Shaping a nanobody against a DRTGG domain

The target is a DRTGG domain-containing protein from a Spirochaetaceae bacterium, and the sequence shown may be just one domain of it.

Target sequence: MTVEEIVKIVNGSIVTSTDISHNHAVSYGFASDLMSDVLTVTADQVLLITGLSNAQTVRTAMMSDIHVVLFGRNKKVTAEMRSLAEQNEIVLLSTAYSVFRAAGELYRAGLKPIF

Starting nanobody: QVQLVESGGGLVQAGDSLRLSCAASGRNFDIIATAWFRQAPGKEREFVAAIGRSGVFTYYADSVRGRFTISKDNAKNTVNLRMNSLKSEDTAIYYCAAKARLYDSSGNPLRKEFYWGQGTQVTVSS

This is the structural model for those sequences.
């Protein structure tokens, strides 16, 4: 699933200027606001879906080799978050959908669960 | 395979400090992130702190922020948890955990795995 497909499915937007490549394609979804659980993820090609929009979420994605993060409910994405993500080849996405709705629509569209 | 060994646990009084260490050993791996978890009697294991590959990025549970410091010693290949201002609520078995990328003998990357140490007891008396 490409970044463009994700954005279309969740009626979202790309909020970083990171160059999008095949490295940003995802096969798995993981929805969580608990960053300690995100740290335990070992799969590659993971989309993180979360309502927790802060710089620490971006750092946790980095520590987990997660390169695509979707924030629900139009949570604010700060300049610090964008800069950190862009420096580390992470694409940040935003949607008005709740985490549950975003995860549900993506799951229905073929995104696989980790657990 | 990767083996993690914790050290530095013990019995201390409230307000005291302790330093835990986690050493990783084995062949053909690269540590992506290291974390400390803890488990008190009758409770579920909970996250304490994590540190990334470079040692620059850190993350702390709210219950320990400002009291605990995670750091990495790249020369010794160890991760340390400095625990200051200890409270009775900090009494637990502390587990080191690490996410590692495995490699074959030719240096080709294999899958990532998550490893756990055996744990070290920390007891904080009033």
């Amino acid at each position: 699933m490409t970044v463009e497909e994700i954005v279309k499915i969740v009626n979202g937007s790309i909020v970083t200027s990171t160059d999008i490549s095949h490295n940003h394609a995802v096969s798995y979804g993981f929805a969580s606001d608990l960053m300690s659980d995100v740290l335990t993820v070992t799969a590659d090609q993971v989309l993180l879906i979360t309502g927790l929009s802060n710089a620490q979420t971006v750092r946790t994605a980095m520590m987990s080799d997660i390169h695509v993060v979707l924030f629900g409910r139009n949570k604010k994405v700060t300049a610090e978050m964008r800069s950190l993500a862009e420096q580390n080849e992470i694409v940040l996405l935003s949607t008005a959908y709740s985490v549950f709705r975003a995860a549900g629509e993506l799951y229905r569209a073929g995104l696989k669960p980790i657990f | 395979q990767v083996q993690l060994v914790e050290s530095g646990g013990g019995l201390v009084q409230a307000g005291d400090s302790l330093r835990l260490s986690c050493a990783a050993s084995g062949r053909n791996f690269d540590i992506i992130a290291t974390a400390w978890f803890r488990q008190a009697p009758g409770k579920e294991r909970e996250f304490v702190a994590a540190i990334g590959r470079s040692g620059v990025f850190t993350y702390y549970a709210d219950s320990v922020r400002g009291r605990f410091t995670i750091s990495k010693d790249n020369a010794k290949n160890t991760v340390n948890l400095r625990m200051n201002s200890l409270k009775s609520e900090d009494t637990a078995i502390y587990y080191c955990a690490a996410k590692a990328r495995l490699y074959d003998s030719s240096g080709n990357p294999l899958r990532k795995e998550f490893y756990w140490g055996q744990g070290t007891q920390v007891t904080v008396s009033s």

The site combines a helical surface, including the target's Met35, Leu39, Thr40, Arg59, Met62 and Met63, with loops carrying Thr42, Asp44 and Asp65. The nanobody meets it mainly through CDR2, CDR3 and framework Phe47. Numbering runs sequentially along each chain, not by an antibody scheme.

All structures and outcomes here are predictions, not measurements. Every mutation is in the nanobody, and each design is compared with the parent sequence, the best so far.

1. What happens with tyrosine in place of Lys112 in CDR3? It is computed to be neutral. Lysine forms salt bridges with the target's Asp44 and Asp65; tyrosine rests against both and hydrogen-bonds to Asp65. Both touch the target's Thr42. The trade looks even, and the parent stays.

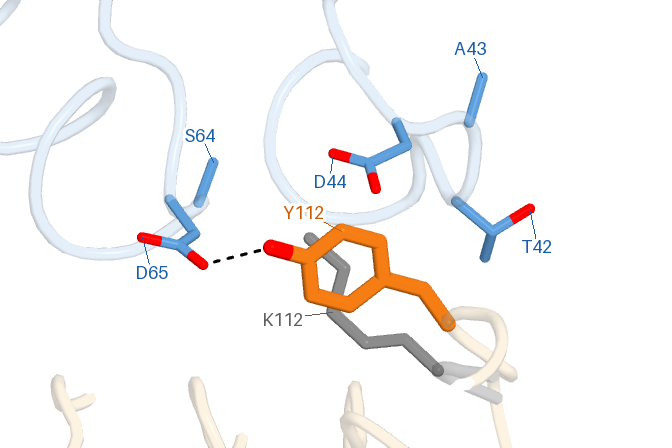
Tyrosine in place of Lys112 near the target's Thr42, Asp44 and Asp65, with the old side chain gray, the new one orange and target residues blue. Only one of the repeated predictions is pictured each time, with dashes for its possible hydrogen bonds; the text goes by what most predictions agree on, which may be fewer bonds.

2. How about threonine in place of Ile32 in CDR1, with tyrosine in place of Gly52 in CDR2? The pair is computed to be unfavorable. Position 32 gives up its faint contacts, while Tyr52 presses against the target's Met62 and Met63. The nanobody shifts, perhaps to fit the ring, and loses contacts with the target's Met35, Arg59 and Leu84.

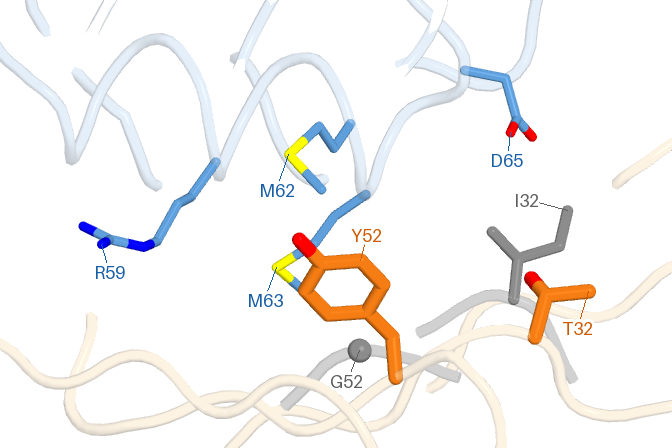
Threonine in place of Ile32 and tyrosine in place of Gly52, with the target's Met62, Met63 and Asp65.

3. What of lysine in place of Ile51 and leucine in place of Phe57, both in CDR2? This design is computed to be unfavorable, and it has no reliable binding pose. In the parent, Ile51 grazes the target's Met63, and Phe57 lies against its Arg59, Met62 and Leu84. Lysine may disrupt a normally inward-facing position, but this design cannot separate the two mutations.

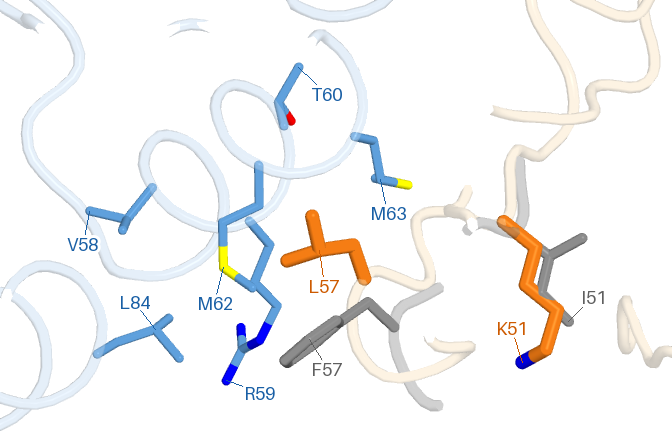
Lysine in place of Ile51 and leucine in place of Phe57, overlaid on the parent's pose near the target's Arg59, Met62 and Met63.

4. What comes of leucine in place of Ala33 in CDR1, with tyrosine in place of Lys112? Together they are computed to be favorable, and this becomes the parent sequence. Alanine only brushes the target's Met63, whereas leucine nestles against both Met63 and Leu39. Tyr112 makes the same contacts as when it was neutral alone, so the added hydrophobic packing probably supplies the gain.

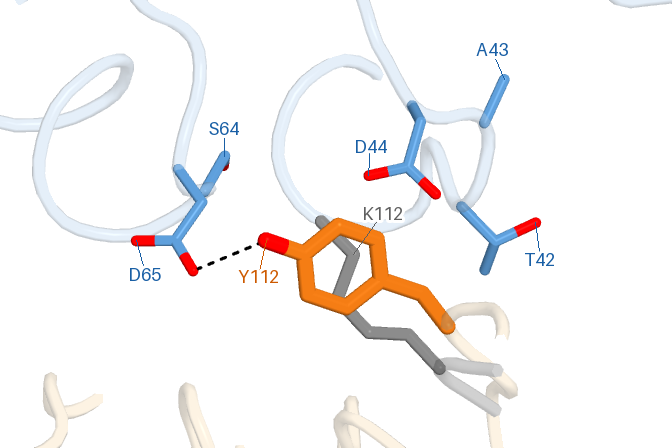
Tyrosine in place of Lys112, with the target's Thr42, Asp44 and Asp65.

5. Does valine in place of Ile51 matter? The change is computed to be neutral, so Ile51 stays. Either side chain only skims the target's Met63, although the nanobody's Leu33 loses its contact with that methionine. A smaller branched hydrophobic residue seems acceptable here.

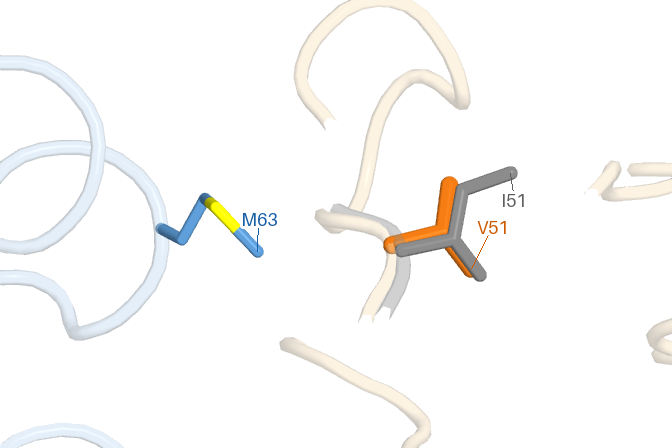
Valine in place of Ile51, with the target's Met63.

6. How does CDR2 take glycine in place of Ala50 and aspartate in place of Phe57? The combination is computed to be strongly unfavorable. Asp57 forms a salt bridge with the target's Arg59 but abandons the ring's packing against Met62, Met63 and Leu84. Gly50 loses a light touch on the target's Leu39. One charge pair probably cannot replace that hydrophobic cover, though glycine may share the blame.

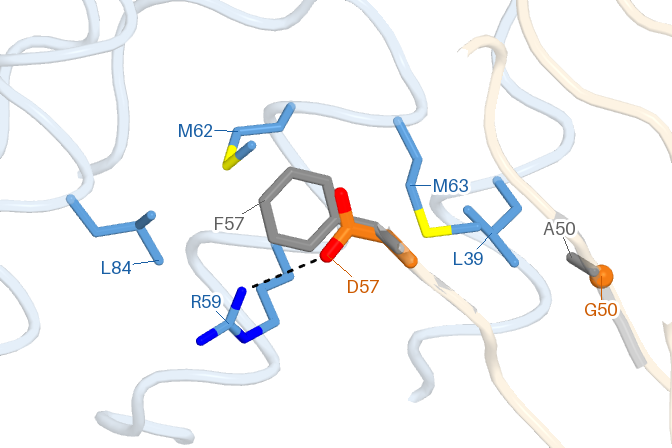
Glycine in place of Ala50 and aspartate in place of Phe57, with the target's Leu39, Arg59, Met62 and Met63.

7. What about lysine in place of Tyr112, plus methionine in place of Phe114 in CDR3? The result is computed to be neutral, and neither is kept. Lysine trades tyrosine's contacts with the target's Asp65 for a salt bridge to Asp44 and a hydrogen bond to the Ala43 backbone. Position 114 moves from the target's Thr40 to Thr42, while the nanobody's Lys99 picks up Thr40, which may compensate.

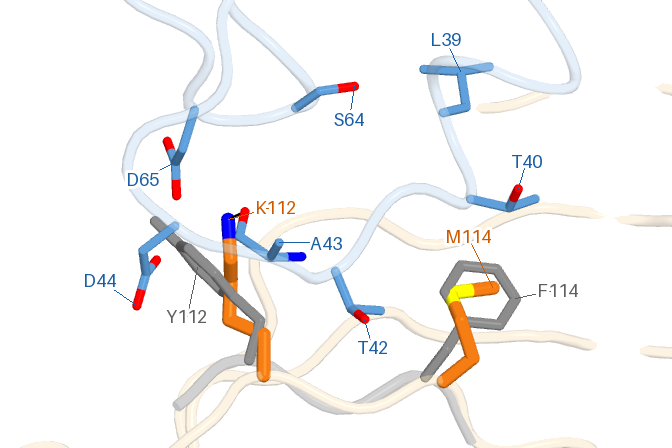
Lysine in place of Tyr112 and methionine in place of Phe114, with the target's Thr40, Thr42, Asp44 and Asp65.

8. What does tyrosine in place of Arg101 do in CDR3? It is computed to be unfavorable. Arginine pairs with the target's Asp44, while tyrosine finds no lasting partner. The lost salt bridge is the likely cost.

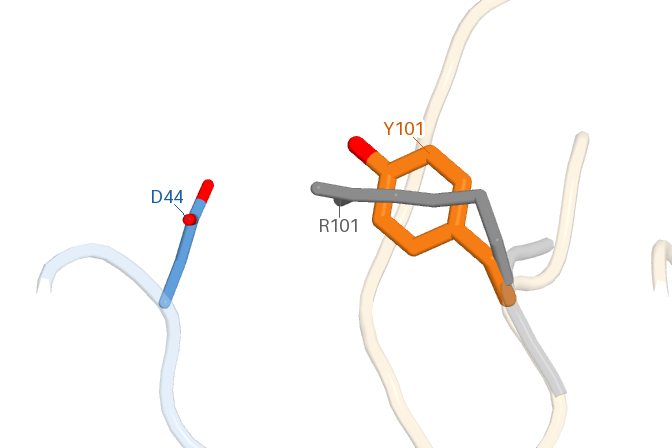
Tyrosine in place of Arg101, with the target's Asp44.

9. And asparagine in place of Phe114? This mutation is computed to be strongly unfavorable, with no dependable pose. Phenylalanine rests on the target's Thr40, and a small polar amide may be unable to fill that space or support the loop.

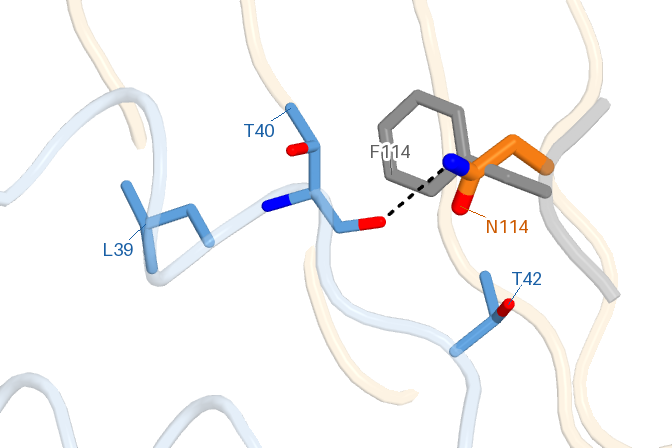
Asparagine in place of Phe114, with the target's Leu39, Thr40 and Thr42.

10. How do leucine in place of Phe57 and tyrosine in place of Phe114 fare? They are computed to be neutral overall, leaving the parent unchanged. Leu57 holds the target's Arg59, Met62 and Met63 but not Leu84. Tyr114 keeps the target's Thr40, reaches Thr42 and hydrogen-bonds to the Leu39 backbone, with no net gain for the pair.

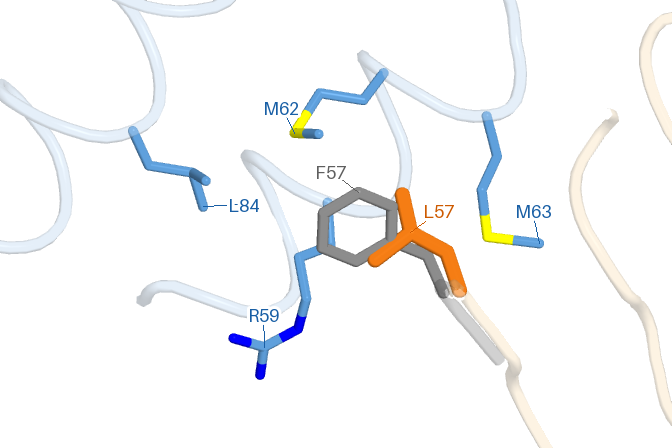
Leucine in place of Phe57, with the target's Arg59, Met62, Met63 and Leu84.

11. What follows from arginine in place of Tyr59 in CDR2, with lysine in place of Tyr112? The design is computed to be unfavorable. Tyr59 spans the target's Met35, Ser36 and Gln56, but arginine retains only Met35. Lys112 repeats its contacts from design 7, where it was tolerated, so suspicion falls on the loss of the broad ring at position 59.

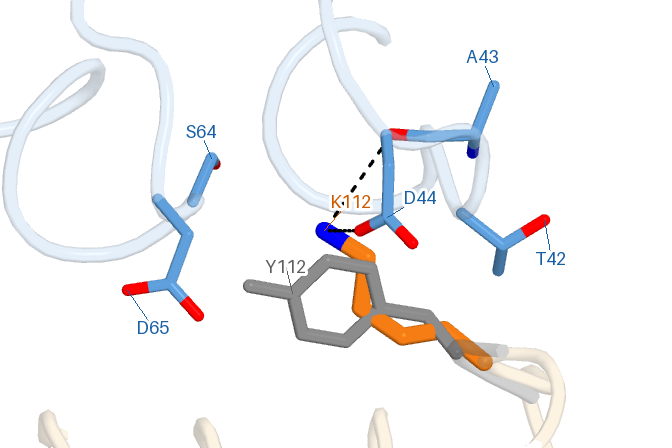
Lysine in place of Tyr112, with the target's Thr42, Ala43, Asp44 and Asp65.

12. What does leucine in place of Phe57 do alone? It is computed to be favorable and joins the parent sequence. Leucine keeps the target's Arg59, Met62 and Met63 while giving up Leu84. The contacts do not explain the gain, though a compact side chain may sit more easily against the helix. In hindsight, Lys51 is the likelier problem in design 3.

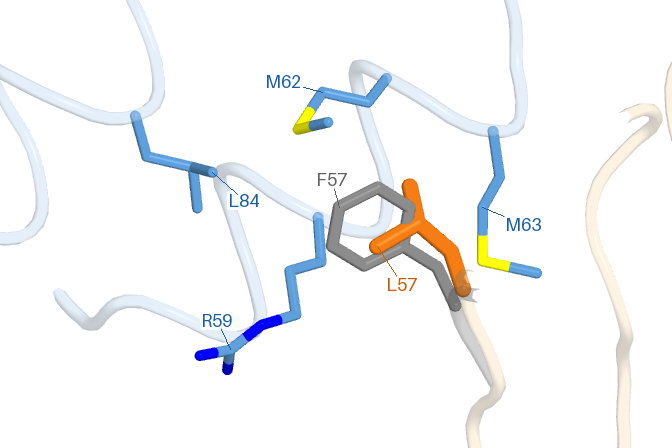
Leucine in place of Phe57, beside the target's Arg59, Met62, Met63 and Leu84.

13. How about lysine in place of Ala50, with asparagine in place of Glu113 in CDR3? The outcome is computed to be strongly unfavorable, and no trustworthy pose emerges. Ala50 sits near the target's Leu39 and Met63, and Glu113 grazes its Thr42. A long, charged lysine plausibly fits that hydrophobic patch poorly, but neither mutation is tested alone.

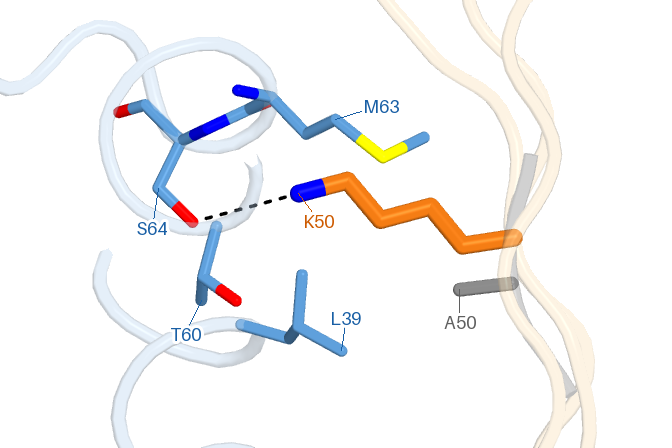
Lysine in place of Ala50, with the target's Leu39, Met63 and Ser64.

14. Does threonine in place of Val56 in CDR2 change anything? It is computed to be neutral and is not kept. The two are similar in shape, and neither makes a persistent contact with the target. The nanobody's Ile32 gains a contact with the target's Asp65, to no evident effect.

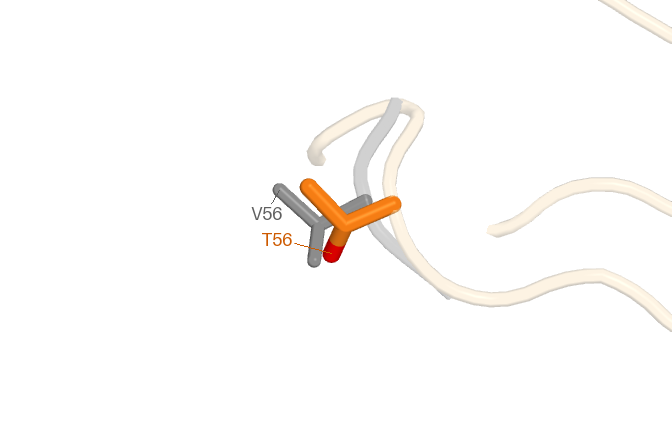
Threonine in place of Val56, with no target residue close enough to show.

15. What about methionine in place of Phe114 alone? This is computed to be neutral, so phenylalanine remains. Both lie against the target's Thr40. Set beside the asparagine result, this suggests that the position needs nonpolar bulk but not necessarily a ring.

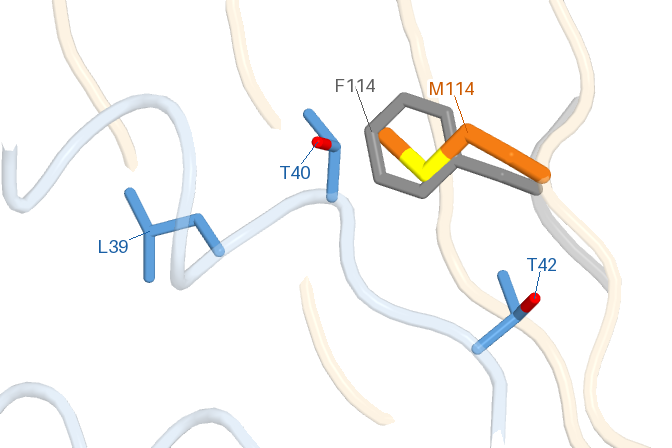
Methionine in place of Phe114, with the target's Leu39, Thr40 and Thr42.

16. What happens with serine in place of Thr58 in CDR2? The swap is computed to be unfavorable. Both make only glancing contact with the target's Gln56, so the interface offers no explanation. Threonine's branched side chain may help hold the local strand in shape.

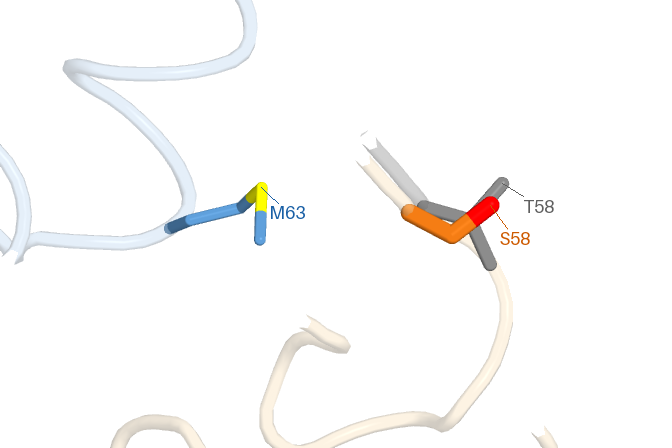
Serine in place of Thr58, with the target's Met63.

17. What comes of asparagine in place of Ser54 in CDR2 and alanine in place of Glu113? The pair is computed to be favorable, and both are kept. Position 54 has no stable target contact either way, and position 113 still just brushes the target's Thr42. Removing a negative charge that faces an acidic surface might help, but the contacts reveal no cause, and neither mutation can take sole credit.

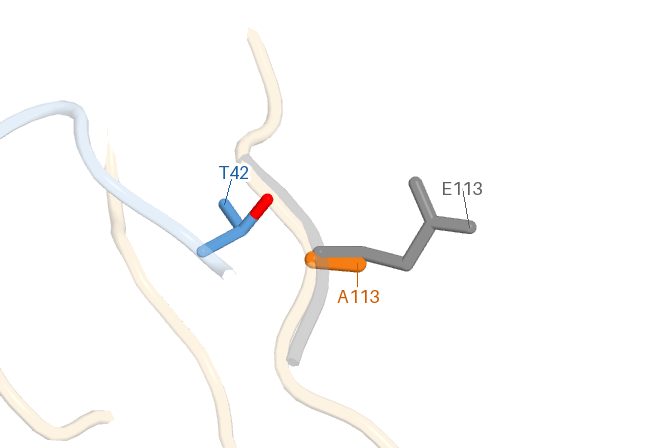
Alanine in place of Glu113, with the target's Thr42.

Design 17 is the best overall, carrying Leu33, Asn54, Leu57, Tyr112 and Ala113. It is computed to be far more favorable than the start, with moderate confidence in its predicted interface.

Final nanobody: QVQLVESGGGLVQAGDSLRLSCAASGRNFDIILTAWFRQAPGKEREFVAAIGRNGVLTYYADSVRGRFTISKDNAKNTVNLRMNSLKSEDTAIYYCAAKARLYDSSGNPLRYAFYWGQGTQVTVSS

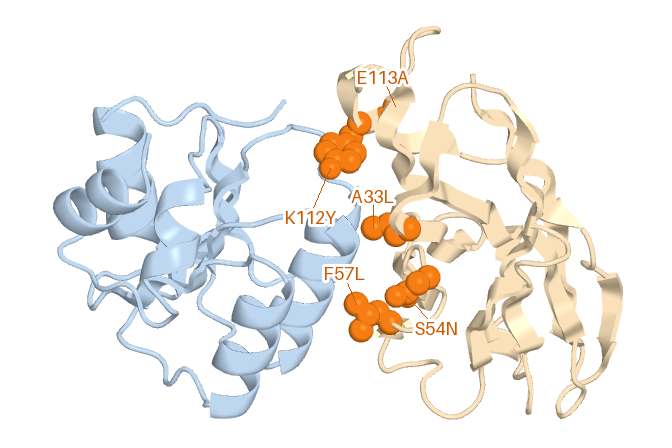
The final complex, with the target pale blue, the nanobody pale orange and side chains that differ from the start as orange spheres.

So what does this target want? On its helices, the predictions favor hydrophobic cover: the nanobody's Leu33 against the target's Leu39 and Met63, and Leu57 against its Arg59, Met62 and Met63. Two nanobody rings complete the surface, Tyr59 on the target's Met35 and Gln56, and the never-varied Phe47 on its Ser36 and Leu39.

At the acidic loops, the predictions favor keeping the nanobody's Arg101 paired with the target's Asp44. The nanobody's Arg53 and Lys99, also never varied, bind the target's Asp65 and nearby backbone in the model. Nanobody position 112 accepts tyrosine or lysine, and position 114 suits a large, mostly nonpolar side chain over the target's Thr40.

The predictions argue against asparagine at 114, tyrosine at 101 and serine at 58. Less certainly, since these come from paired mutations, they also discourage charged residues at nanobody positions 50, 51, 57 and 59, and a bulky ring at 52.